# Tuning an antibody Fv against an Impact N-terminal domain protein

The starting design is an antibody Fv modelled with loops from both VH and VL resting on its target, an Impact N-terminal domain-containing protein from Candidatus Kaiserbacteria. All structures and binding effects here are computed, not measured.

Target: MLEDRGSRYAVTIAHVAGKEDLLHVLSKLQSDDYFKTADHNSWAMIVVHDGVRYEFSNDDGETGAGKVILREMQKADITNAVSVVTRHFGGIKLERDRYAHIQTATRGALQKAREHHAE

Starting design: VH: QVQLVQSGGGVVQPRRSLRLSCAASGFTFSKYDMHWVRQAPGKGLEWVAVIIYKRGRTYYADSVKGRFTVSRDNSKNTLYLQMNSLRAEDTSVYYCARLGSLVTASGNVVFVIDTWGQGTLVTVSS VL: QPVLTQPPSASGSPGQRVTISCSGSSSNFDLINFNWYQQLPGTAPKLLIYSDDNRPSGVPDRFSGSKSGTSASLAISGLQSEDEAVYYCAAADDVDEGAWVFGGGTKLTVL

This is the structural model for those sequences.
């Protein structure tokens, strides 16, 4: 499981083989105050099992976020993983270009995860 | 059954104030973002404001920013819109609406304005 | 800052199929989820289609949605007199958090 808290949106990437693993990852995140107190923990998941590809997402209140995260996972050709994008509303200034921010954070974390896995 | 029942409208003079209420039932009110959307007579829908369920953050359309305040009382399952310094162009039917959680045919969880109150007419007339 | 553009009116006879378009100017349009609302005369809007092509429980299957490129469409088959309403496309703003954008609405007349 890789966590990247170095961006405005924190991204967590974990290996999953199916729904049971997903529920374990989400439960583990909810036990940590950082994720529990977050405004959103939007996610997308791609699993390939016996040659069949399954894709799921959850906006978790950040409308449209799930589709953006999933798109980045598809582009990176990352499978058997869940990507969770965590947002805290910390500043006074309204968020602008929110899809672009989610895209950039997810893309950066996925690249780090591929580099880490290849080792 | 999800319901939003509105009250508090009426005829008011310019530069005066009015408070709208929206009573919620059939869902855990404290876990949902709530919106206000208005419709001037014979015109289309215009988004007005939102209150985010976590931490109560609020956002406003430019046309009402600084004059309108959205708030909620989770103990009463009630959403409010305080409208100050009212203008003739604020004359509209005001709808409260819920940002609901729905599942797509593919199993994805999405968030969309899914339930509306019946609307409350506010007329600003000298 | 997407602007959602709809034709101001549409018409059809009972039993026919009518299509209402919704087009936008946002470069993120392929990522945007489009929703459709029906507003019968004197009533609140009602969610008709969400996430481009999904129907909520209770909406007849003669209502369908689609999206291609920068355009979304609502199709109504088997047109009935009670379908006479104003139809709005809508999307969450892809720039400003929390904001929503509505099209100008299409008034459907059943002839």
């Amino acid at each position: 499981m890789l966590e990247d808290r170095g961006s405005r949106y924190a991204v967590t990437i974990a290996h999953v083989a199916g729904k049971e693993d997903l529920l374990h990852v989400l439960s583990k995140l909810q036990s940590d105050d950082y994720f529990k107190t977050a405004d959103h923990n939007s996610w997308a998941m791609i699993v390939v099992h016996d040659g069949v590809r399954y894709e799921f997402s959850n906006d978790d209140g950040e409308t449209g976020a799930g589709k953006v995260i999933l798109r980045e996972m598809q582009k990176a050709d990352i499978t058997n993983a869940v990507s969770v994008v965590t947002r805290h509303f910390g500043g006074i200034k309204l968020e602008r270009d929110r899809y672009a921010h989610i895209q950039t954070a997810t893309r950066g974390a996925l690249q780090k995860a591929r580099e880490h896995h290849a080792e | 059954q999800v319901q939003l029942v509105q009250s508090g409208g009426g005829v008011v003079q310019p530069r005066r104030s009015l408070r709208l209420s929206c009573a919620a039932s059939g869902f855990t009110f404290s876990k949902y973002d709530m919106h206000w959307v208005r419709q001037a007579p014979g015109k289309g829908l215009e988004w007005v404001a939102v209150i985010i369920y976590k931490r109560g953050r609020t956002y406003y359309a430019d046309s009402v920013k600084g004059r309108f305040t959205v708030s909620r009382d989770n103990s009463k399952n009630t959403l409010y819109l305080q409208m100050n310094s009212l203008r003739a162009e604020d004359t509209s039917v005001y709808y409260c609406a819920r940002l609901g959680s729905l599942v797509t045919a593919s199993g994805n969880v999405v968030f969309v304005i899914d339930t509306w109150g019946q609307g409350t007419l506010v007329t600003v007339s000298s | 800052q997407p602007v959602l553009t709809q034709p101001p009116s549409a018409s059809g006879s009972p039993g026919q199929r009518v299509t209402i378009s919704c087009s936008g100017s946002s470069s993120n349009f392929d990522l945007i989820n489009f929703n459709w609302y029906q507003q019968l005369p004197g009533t609140a809007p009602k969610l008709l289609i969400y996430s481009d092509d999904n129907r909520p429980s209770g909406v007849p299957d003669r209502f369908s949605g689609s999206k291609s490129g920068t355009s979304a469409s609502l199709a109504i088959s088997g047109l009935q007199s009670e379908d006479e309403a104003v139809y709005y496309c809508a999307a969450a703003d892809d720039v400003d958090e929390g904001a929503w954008v509505f099209g100008g609405g299409t008034k459907l007349t059943v002839l």

Numbering is sequential along each chain. In VH, CDR-H2 sits by target T37 to D39 and F89, while CDR-H3 runs along target S57 to T63. VL meets target K67, R71 and the stretch from R96 to Y99. Each step mutates the parent, the best design so far.

## Step 1: VH R55→V, VL D94→S

Q: VH R55 forms a salt bridge with target D39 and hydrogen-bonds to the target T37 backbone. VL D94 rests against target Y99. How do these mutations alter the interaction?

A: The predicted interaction is essentially unaltered, so the parent stays. V55 only grazes D39, while S94 keeps Y99 and adds a backbone hydrogen bond to target R98. Loss and gain may cancel, or both may be small.

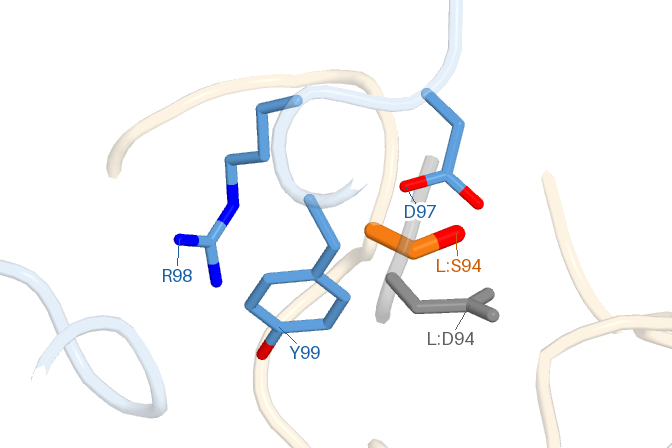
VL D94→S beside target D97, R98 and Y99, with the old side chain gray, the new one orange and target residues blue. Only one of the repeated predictions is pictured each time, with dashes for its possible hydrogen bonds; the text goes by what most predictions agree on, which may be fewer bonds.

## Step 2: VH R55→E, VH S106→N, VL D93→Y

Q: VH R55 pairs with target D39, VH S106 brushes target E55 and F56, and VL D93's backbone bonds to target R98. Does binding rise?

A: No, predicted binding falls sharply, and the parent stays. There is no reliable pose to inspect. Glutamate near D39 could be repelled, though any of these mutations might contribute.

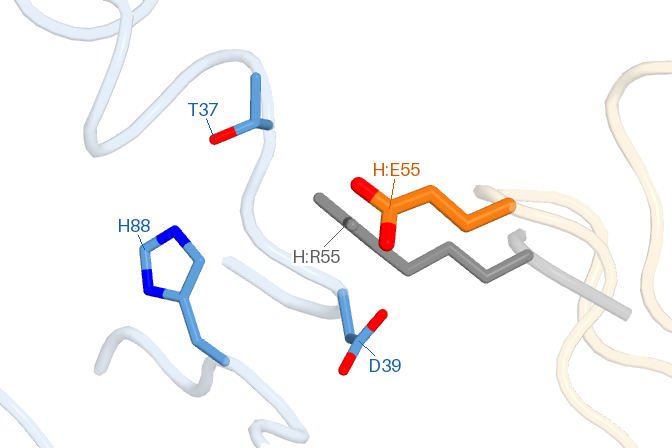
VH R55→E with target T37, D39 and H88.

## Step 3: VL D52→I, VL D94→V

Q: VL D52 makes a salt bridge with target K67, and VL D94 touches target Y99. What do these mutations do to the strength of the complex?

A: They are predicted to weaken it greatly and are dropped. The model cannot place the Fv with confidence. Depriving K67 of an acidic partner is one plausible cause.

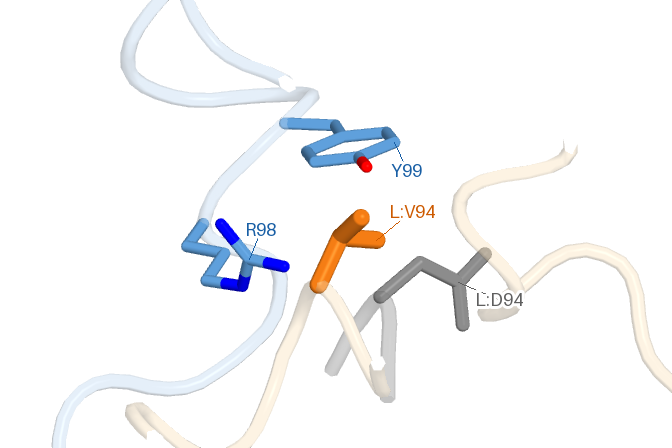
VL D94→V laid onto the parent's pose, near target R98 and Y99.

## Step 4: VH R55→F, VH N108→V, VL E97→T

Q: VH R55 holds target T37 and D39, and VH N108 bonds to the target S57 backbone. VL E97 pairs with target R87 but lies near acidic target E62. If I make these mutations, does binding go down?

A: Yes, computed binding drops steeply, and the parent stays. No dependable pose emerges, perhaps because too many polar contacts go at once.

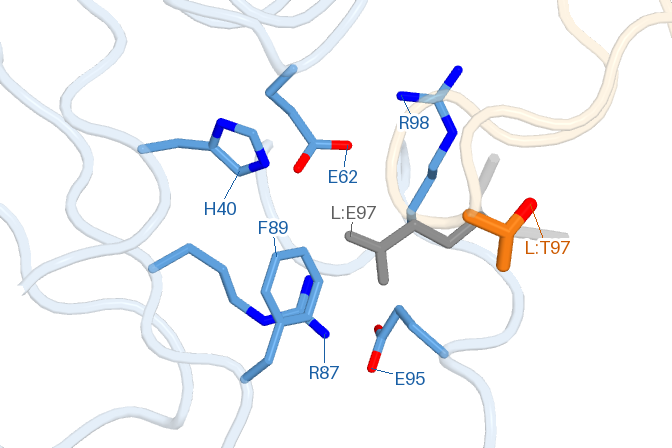
VL E97→T laid onto the parent's pose, with target E62, R87 and F89.

## Step 5: VH F111→N, VL N33→D

Q: VH F111 lies against target D59, D60 and G61, and VL N33 hydrogen-bonds to target K67. Assume both are mutated. Is binding predicted to drop?

A: No, it is predicted to rise, and this becomes the parent. N111 keeps its backbone bonds to target D59 and T63 and adds a hydrogen bond to the G61 backbone. D33 forms a salt bridge with K67, and VL L31 gains contact with target A100. An amide may suit this acidic loop better than a phenyl ring, and aspartate complements lysine, but neither mutation is tested alone.

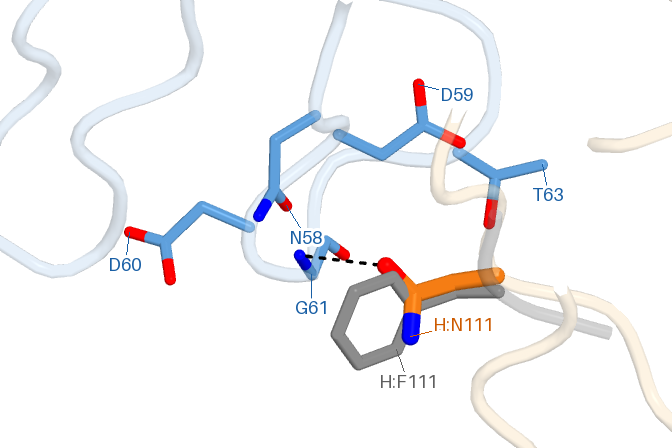
VH F111→N with target D59, D60, G61 and T63.

## Step 6: VH N108→S, VL L31→F

Q: VH N108 hydrogen-bonds to target S57, and VL L31 nestles against target Y99, A100 and Q103. How does the interaction change?

A: It is predicted to be enhanced, and both mutations carry forward. The smaller S108 preserves the S57 bonds. F31 keeps Y99 and trades A100 and Q103 for target R71. These contacts do not clearly explain the gain.

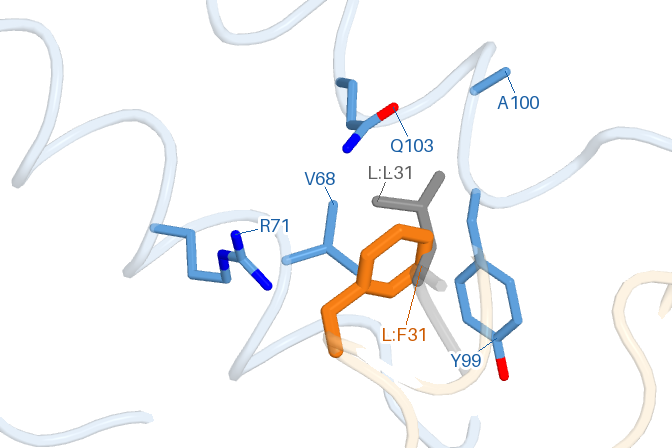
VL L31→F among target R71, Y99, A100 and Q103.

## Step 7: VH Y32→H, VH L99→F, VL F31→L

Q: VH Y32 has no lasting target contact, VH L99 skims target G61 and T63, and VL F31 leans on target R71 and Y99. Does binding rise after these mutations?

A: Yes, predicted binding rises, making this the parent. VH F99 settles against G61, the restored L31 regains target A100 and Q103, and H32 still makes no steady contact. VL D94 gains contacts with target D97 and R98, while VL D33 comes near like-charged target D59. The larger ring may fill space beside the glycine, though its share of the gain is unknown.

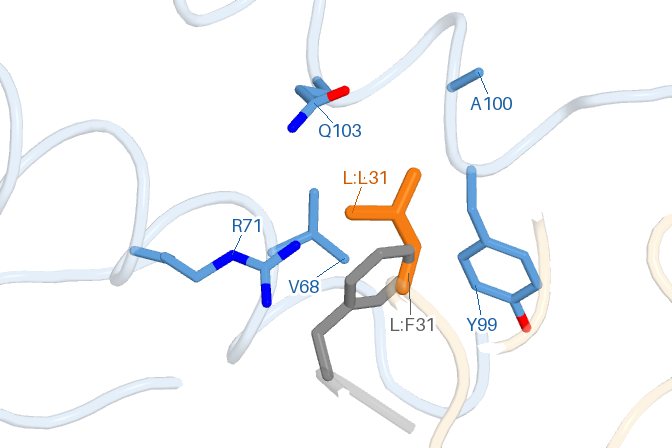
VL F31→L among target R71, Y99, A100 and Q103.

## Step 8: VH V109→H, VH V110→H

Q: VH V109 pairs backbone to backbone with target S57 and D59 and touches target N58. VH V110 hardly reaches D59. What do two histidines do to the strength of the complex?

A: Nothing notable is predicted, so the parent stays. H109 keeps the same contacts, probably because backbone pairing depends little on the side chain. H110 hydrogen-bonds to D59 and VL D33 no longer sits close to that acid, without evident benefit.

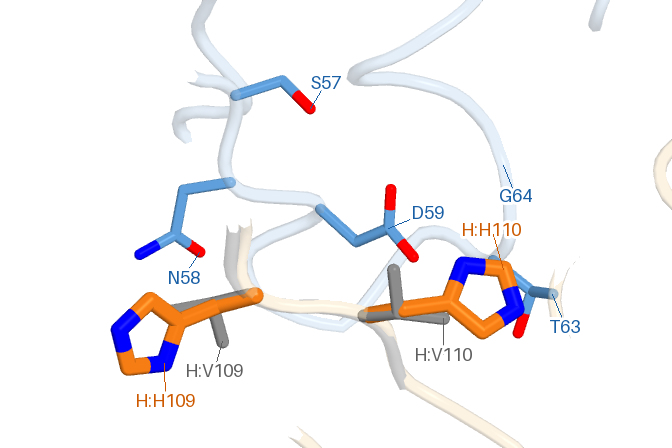
VH V109→H and V110→H along target S57, N58 and D59.

## Step 9: VH R55→Q, VL D93→E

Q: VH R55 engages target T37 and D39, and VL D93's backbone bonds to target R98. If I swap both, does binding go down?

A: No, computed binding holds steady, and the parent stays. Q55 makes only glancing contact, E93 keeps the backbone bond, and VL D96 adds its own to R98. As in step 1, the R55 salt bridge looks dispensable, although a new bond could again be compensating.

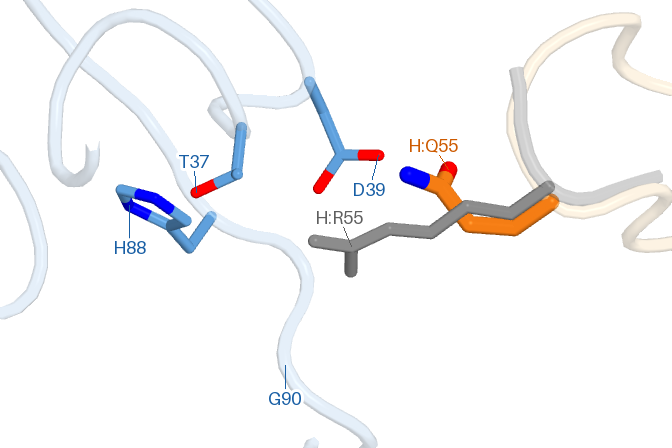
VH R55→Q near target T37 and D39.

## Step 10: VH K54→Y, VL N28→S, VL D96→N

Q: VH K54 bonds to the backbone of target A38 and D39, VL N28 bonds to target D97, and VL D96 grazes target K93 and R98. Suppose all three change. Is binding predicted to drop?

A: Yes, it is predicted to drop a long way, so the parent stays. The pose is too uncertain to read. A bulky ring at VH 54 or a lost bond to D97 could be responsible.

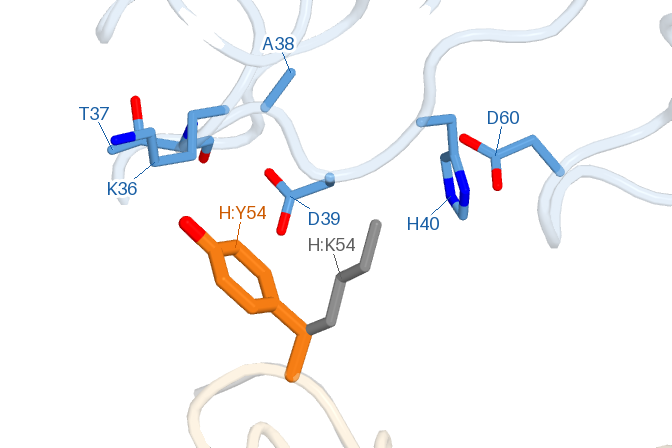
VH K54→Y laid onto the parent's pose, with target A38, D39 and D60.

## Step 11: VH K54→F, VL I32→L, VL W100→F

Q: VH K54 holds target A38 and D39, VL I32 touches target Y99, and VL W100 rests on target T63. How do these mutations alter the interaction?

A: The predicted interaction is greatly diminished, and they are discarded. L32 and F100 keep their partners, but the pose shifts and F54 lands on target L29 and Q30. VH R55 trades its contacts for the backbone of target F35 and K36, and VH R57 leaves target F89. With step 10, this suggests that aromatics fit poorly at VH 54.

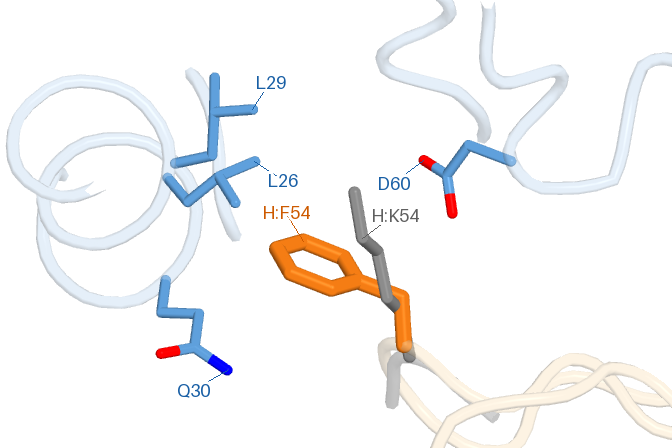
VH K54→F with target L26, L29, Q30 and D60, the parent laid onto the new pose.

## Step 12: VH K54→N, VH R57→L

Q: VH K54 bonds to target A38 and D39, and VH R57 lies against target F89. Does binding rise with these replacements?

A: No, predicted binding stays flat, and the parent is kept. L57 still meets F89, N54 scarcely reaches its neighbours, and VH R55 loses its bond to target T37. The lysine's hydrogen bonds appear inessential, so their loss alone is unlikely to explain steps 10 and 11.

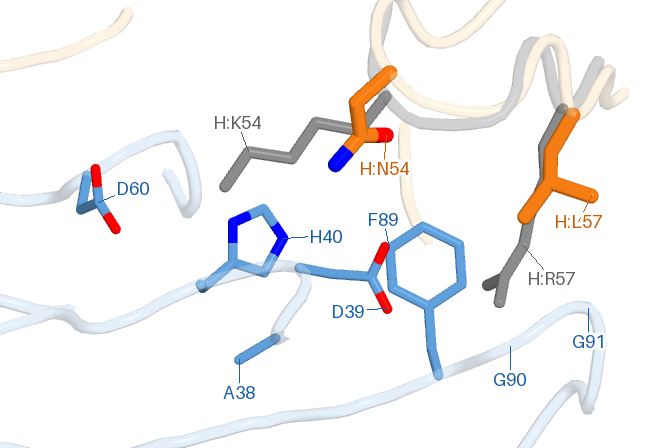
VH K54→N and R57→L with target A38, D39 and F89.

## Step 13: VH S108→P, VL L31→M, VL D33→Y

Q: VH S108 bonds to target S57, VL L31 contacts target Y99, A100 and Q103, and VL D33 pairs with target K67. What happens to the strength of the complex?

A: It is predicted to weaken severely, so the parent stays. P108 loses the S57 bonds, M31 keeps only Y99, and Y33 lies against target G64 and K67 without a salt bridge. VH N111, VL N28 and VL S51 also lose hydrogen bonds. Proline cannot donate a hydrogen bond and tyrosine lacks aspartate's charge, so both may contribute.

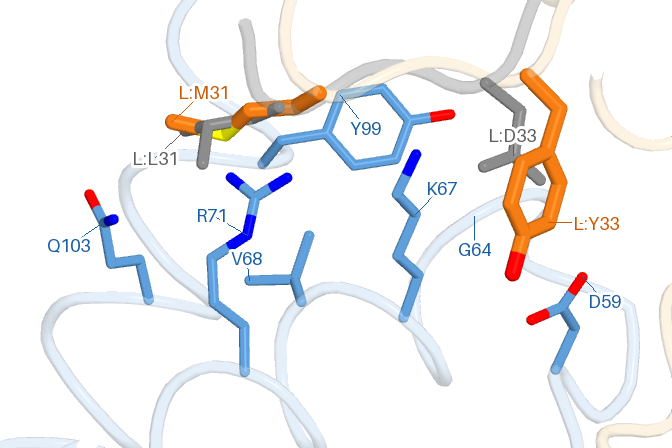
VL L31→M and D33→Y with target G64, K67 and Y99.

## Step 14: VH K54→R, VL D94→F

Q: VH K54 bonds to target A38 and D39. VL D94 bonds to the backbone of target D97 to Y99, close to D97's negative charge. If I introduce these mutations, does binding go down?

A: No, modelled binding holds steady, and the parent remains. R54 keeps D39 and forms a salt bridge with target D60. F94 rests against D97 and Y99 with a backbone bond to target R98. More favorable charges may offset the lost hydrogen bonds.

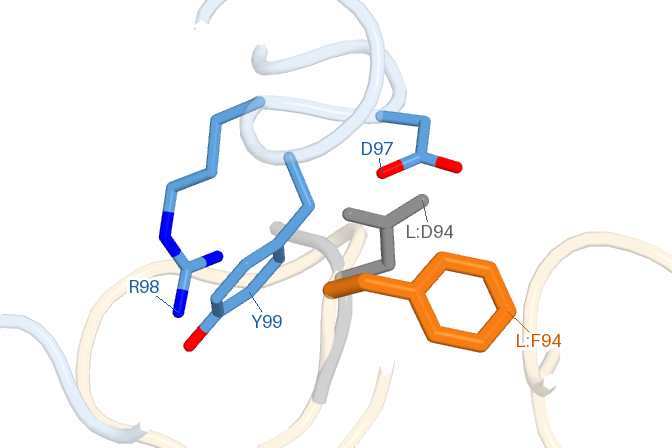
VL D94→F beside target D97, R98 and Y99.

## Step 15: VH K54→L, VL N28→L, VL D96→V

Q: VH K54 bonds to target A38 and D39, VL N28 bonds to target D97, and VL D96 brushes target K93 and R98. Assume all become hydrophobic. Is binding predicted to drop?

A: Yes, it is predicted to drop, and the parent stays. Both leucines lose their predecessors' hydrogen bonds, V96 only skims R98, and VL L31 slips off target A100 and Q103. Since step 12 tolerates losing K54's bonds, the VL mutations are plausible causes, though neither is isolated.

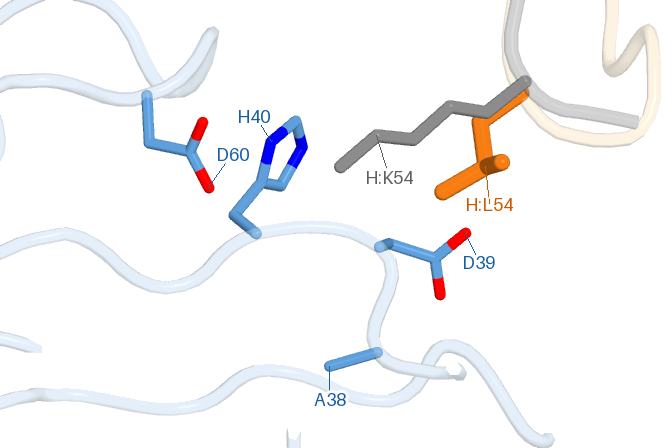
VH K54→L with target A38, D39, H40 and D60.

## The resulting design

The best design comes from step 7 and is predicted to bind far better than the start, with a confidently modelled interface. It carries VH Y32→H, L99→F, N108→S and F111→N, plus VL N33→D. VL 31 is back to leucine.

Final design: VH: QVQLVQSGGGVVQPRRSLRLSCAASGFTFSKHDMHWVRQAPGKGLEWVAVIIYKRGRTYYADSVKGRFTVSRDNSKNTLYLQMNSLRAEDTSVYYCARFGSLVTASGSVVNVIDTWGQGTLVTVSS VL: QPVLTQPPSASGSPGQRVTISCSGSSSNFDLIDFNWYQQLPGTAPKLLIYSDDNRPSGVPDRFSGSKSGTSASLAISGLQSEDEAVYYCAAADDVDEGAWVFGGGTKLTVL

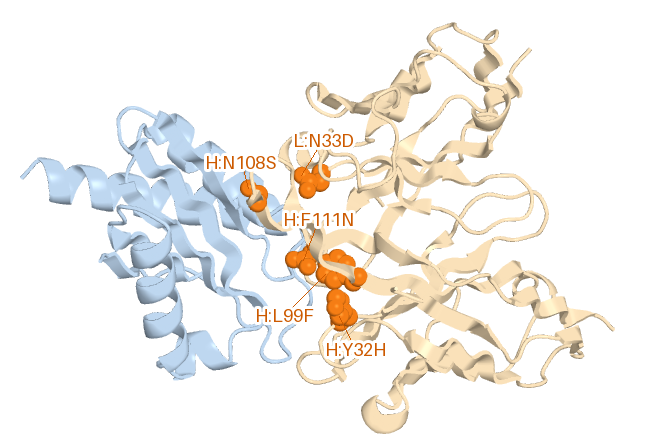
The whole final complex, with the target pale blue, the binder pale orange and side chains that differ from the start as orange spheres.

## What this target wants

Mutations always come in groups here, so preferences at single positions are inferences.

Along target S57 to T63, the predictions favor a CDR-H3 that bonds through its backbone at VH 109 and 111. The preferred side chains are a small polar one at VH 108, asparagine at VH 111 and phenylalanine at VH 99, against target G61.

In VL, they favor acids at 33 and 52 facing target K67, a hydrophobic leucine or phenylalanine at 31 against target Y99, and asparagine at 28 to bond with target D97. VL D30 pairs with target R71 but is never varied.

The predictions leave room at VH 54 (asparagine or arginine), VH 55 (valine or glutamine), VH 57 (leucine), VH 109 and 110 (histidine), and VL 94 (serine or phenylalanine). They disfavor combinations that put an aromatic at VH 54, an acid at VH 55, or proline or valine at VH 108, and those that replace the acids around target K67 with bulky, uncharged side chains.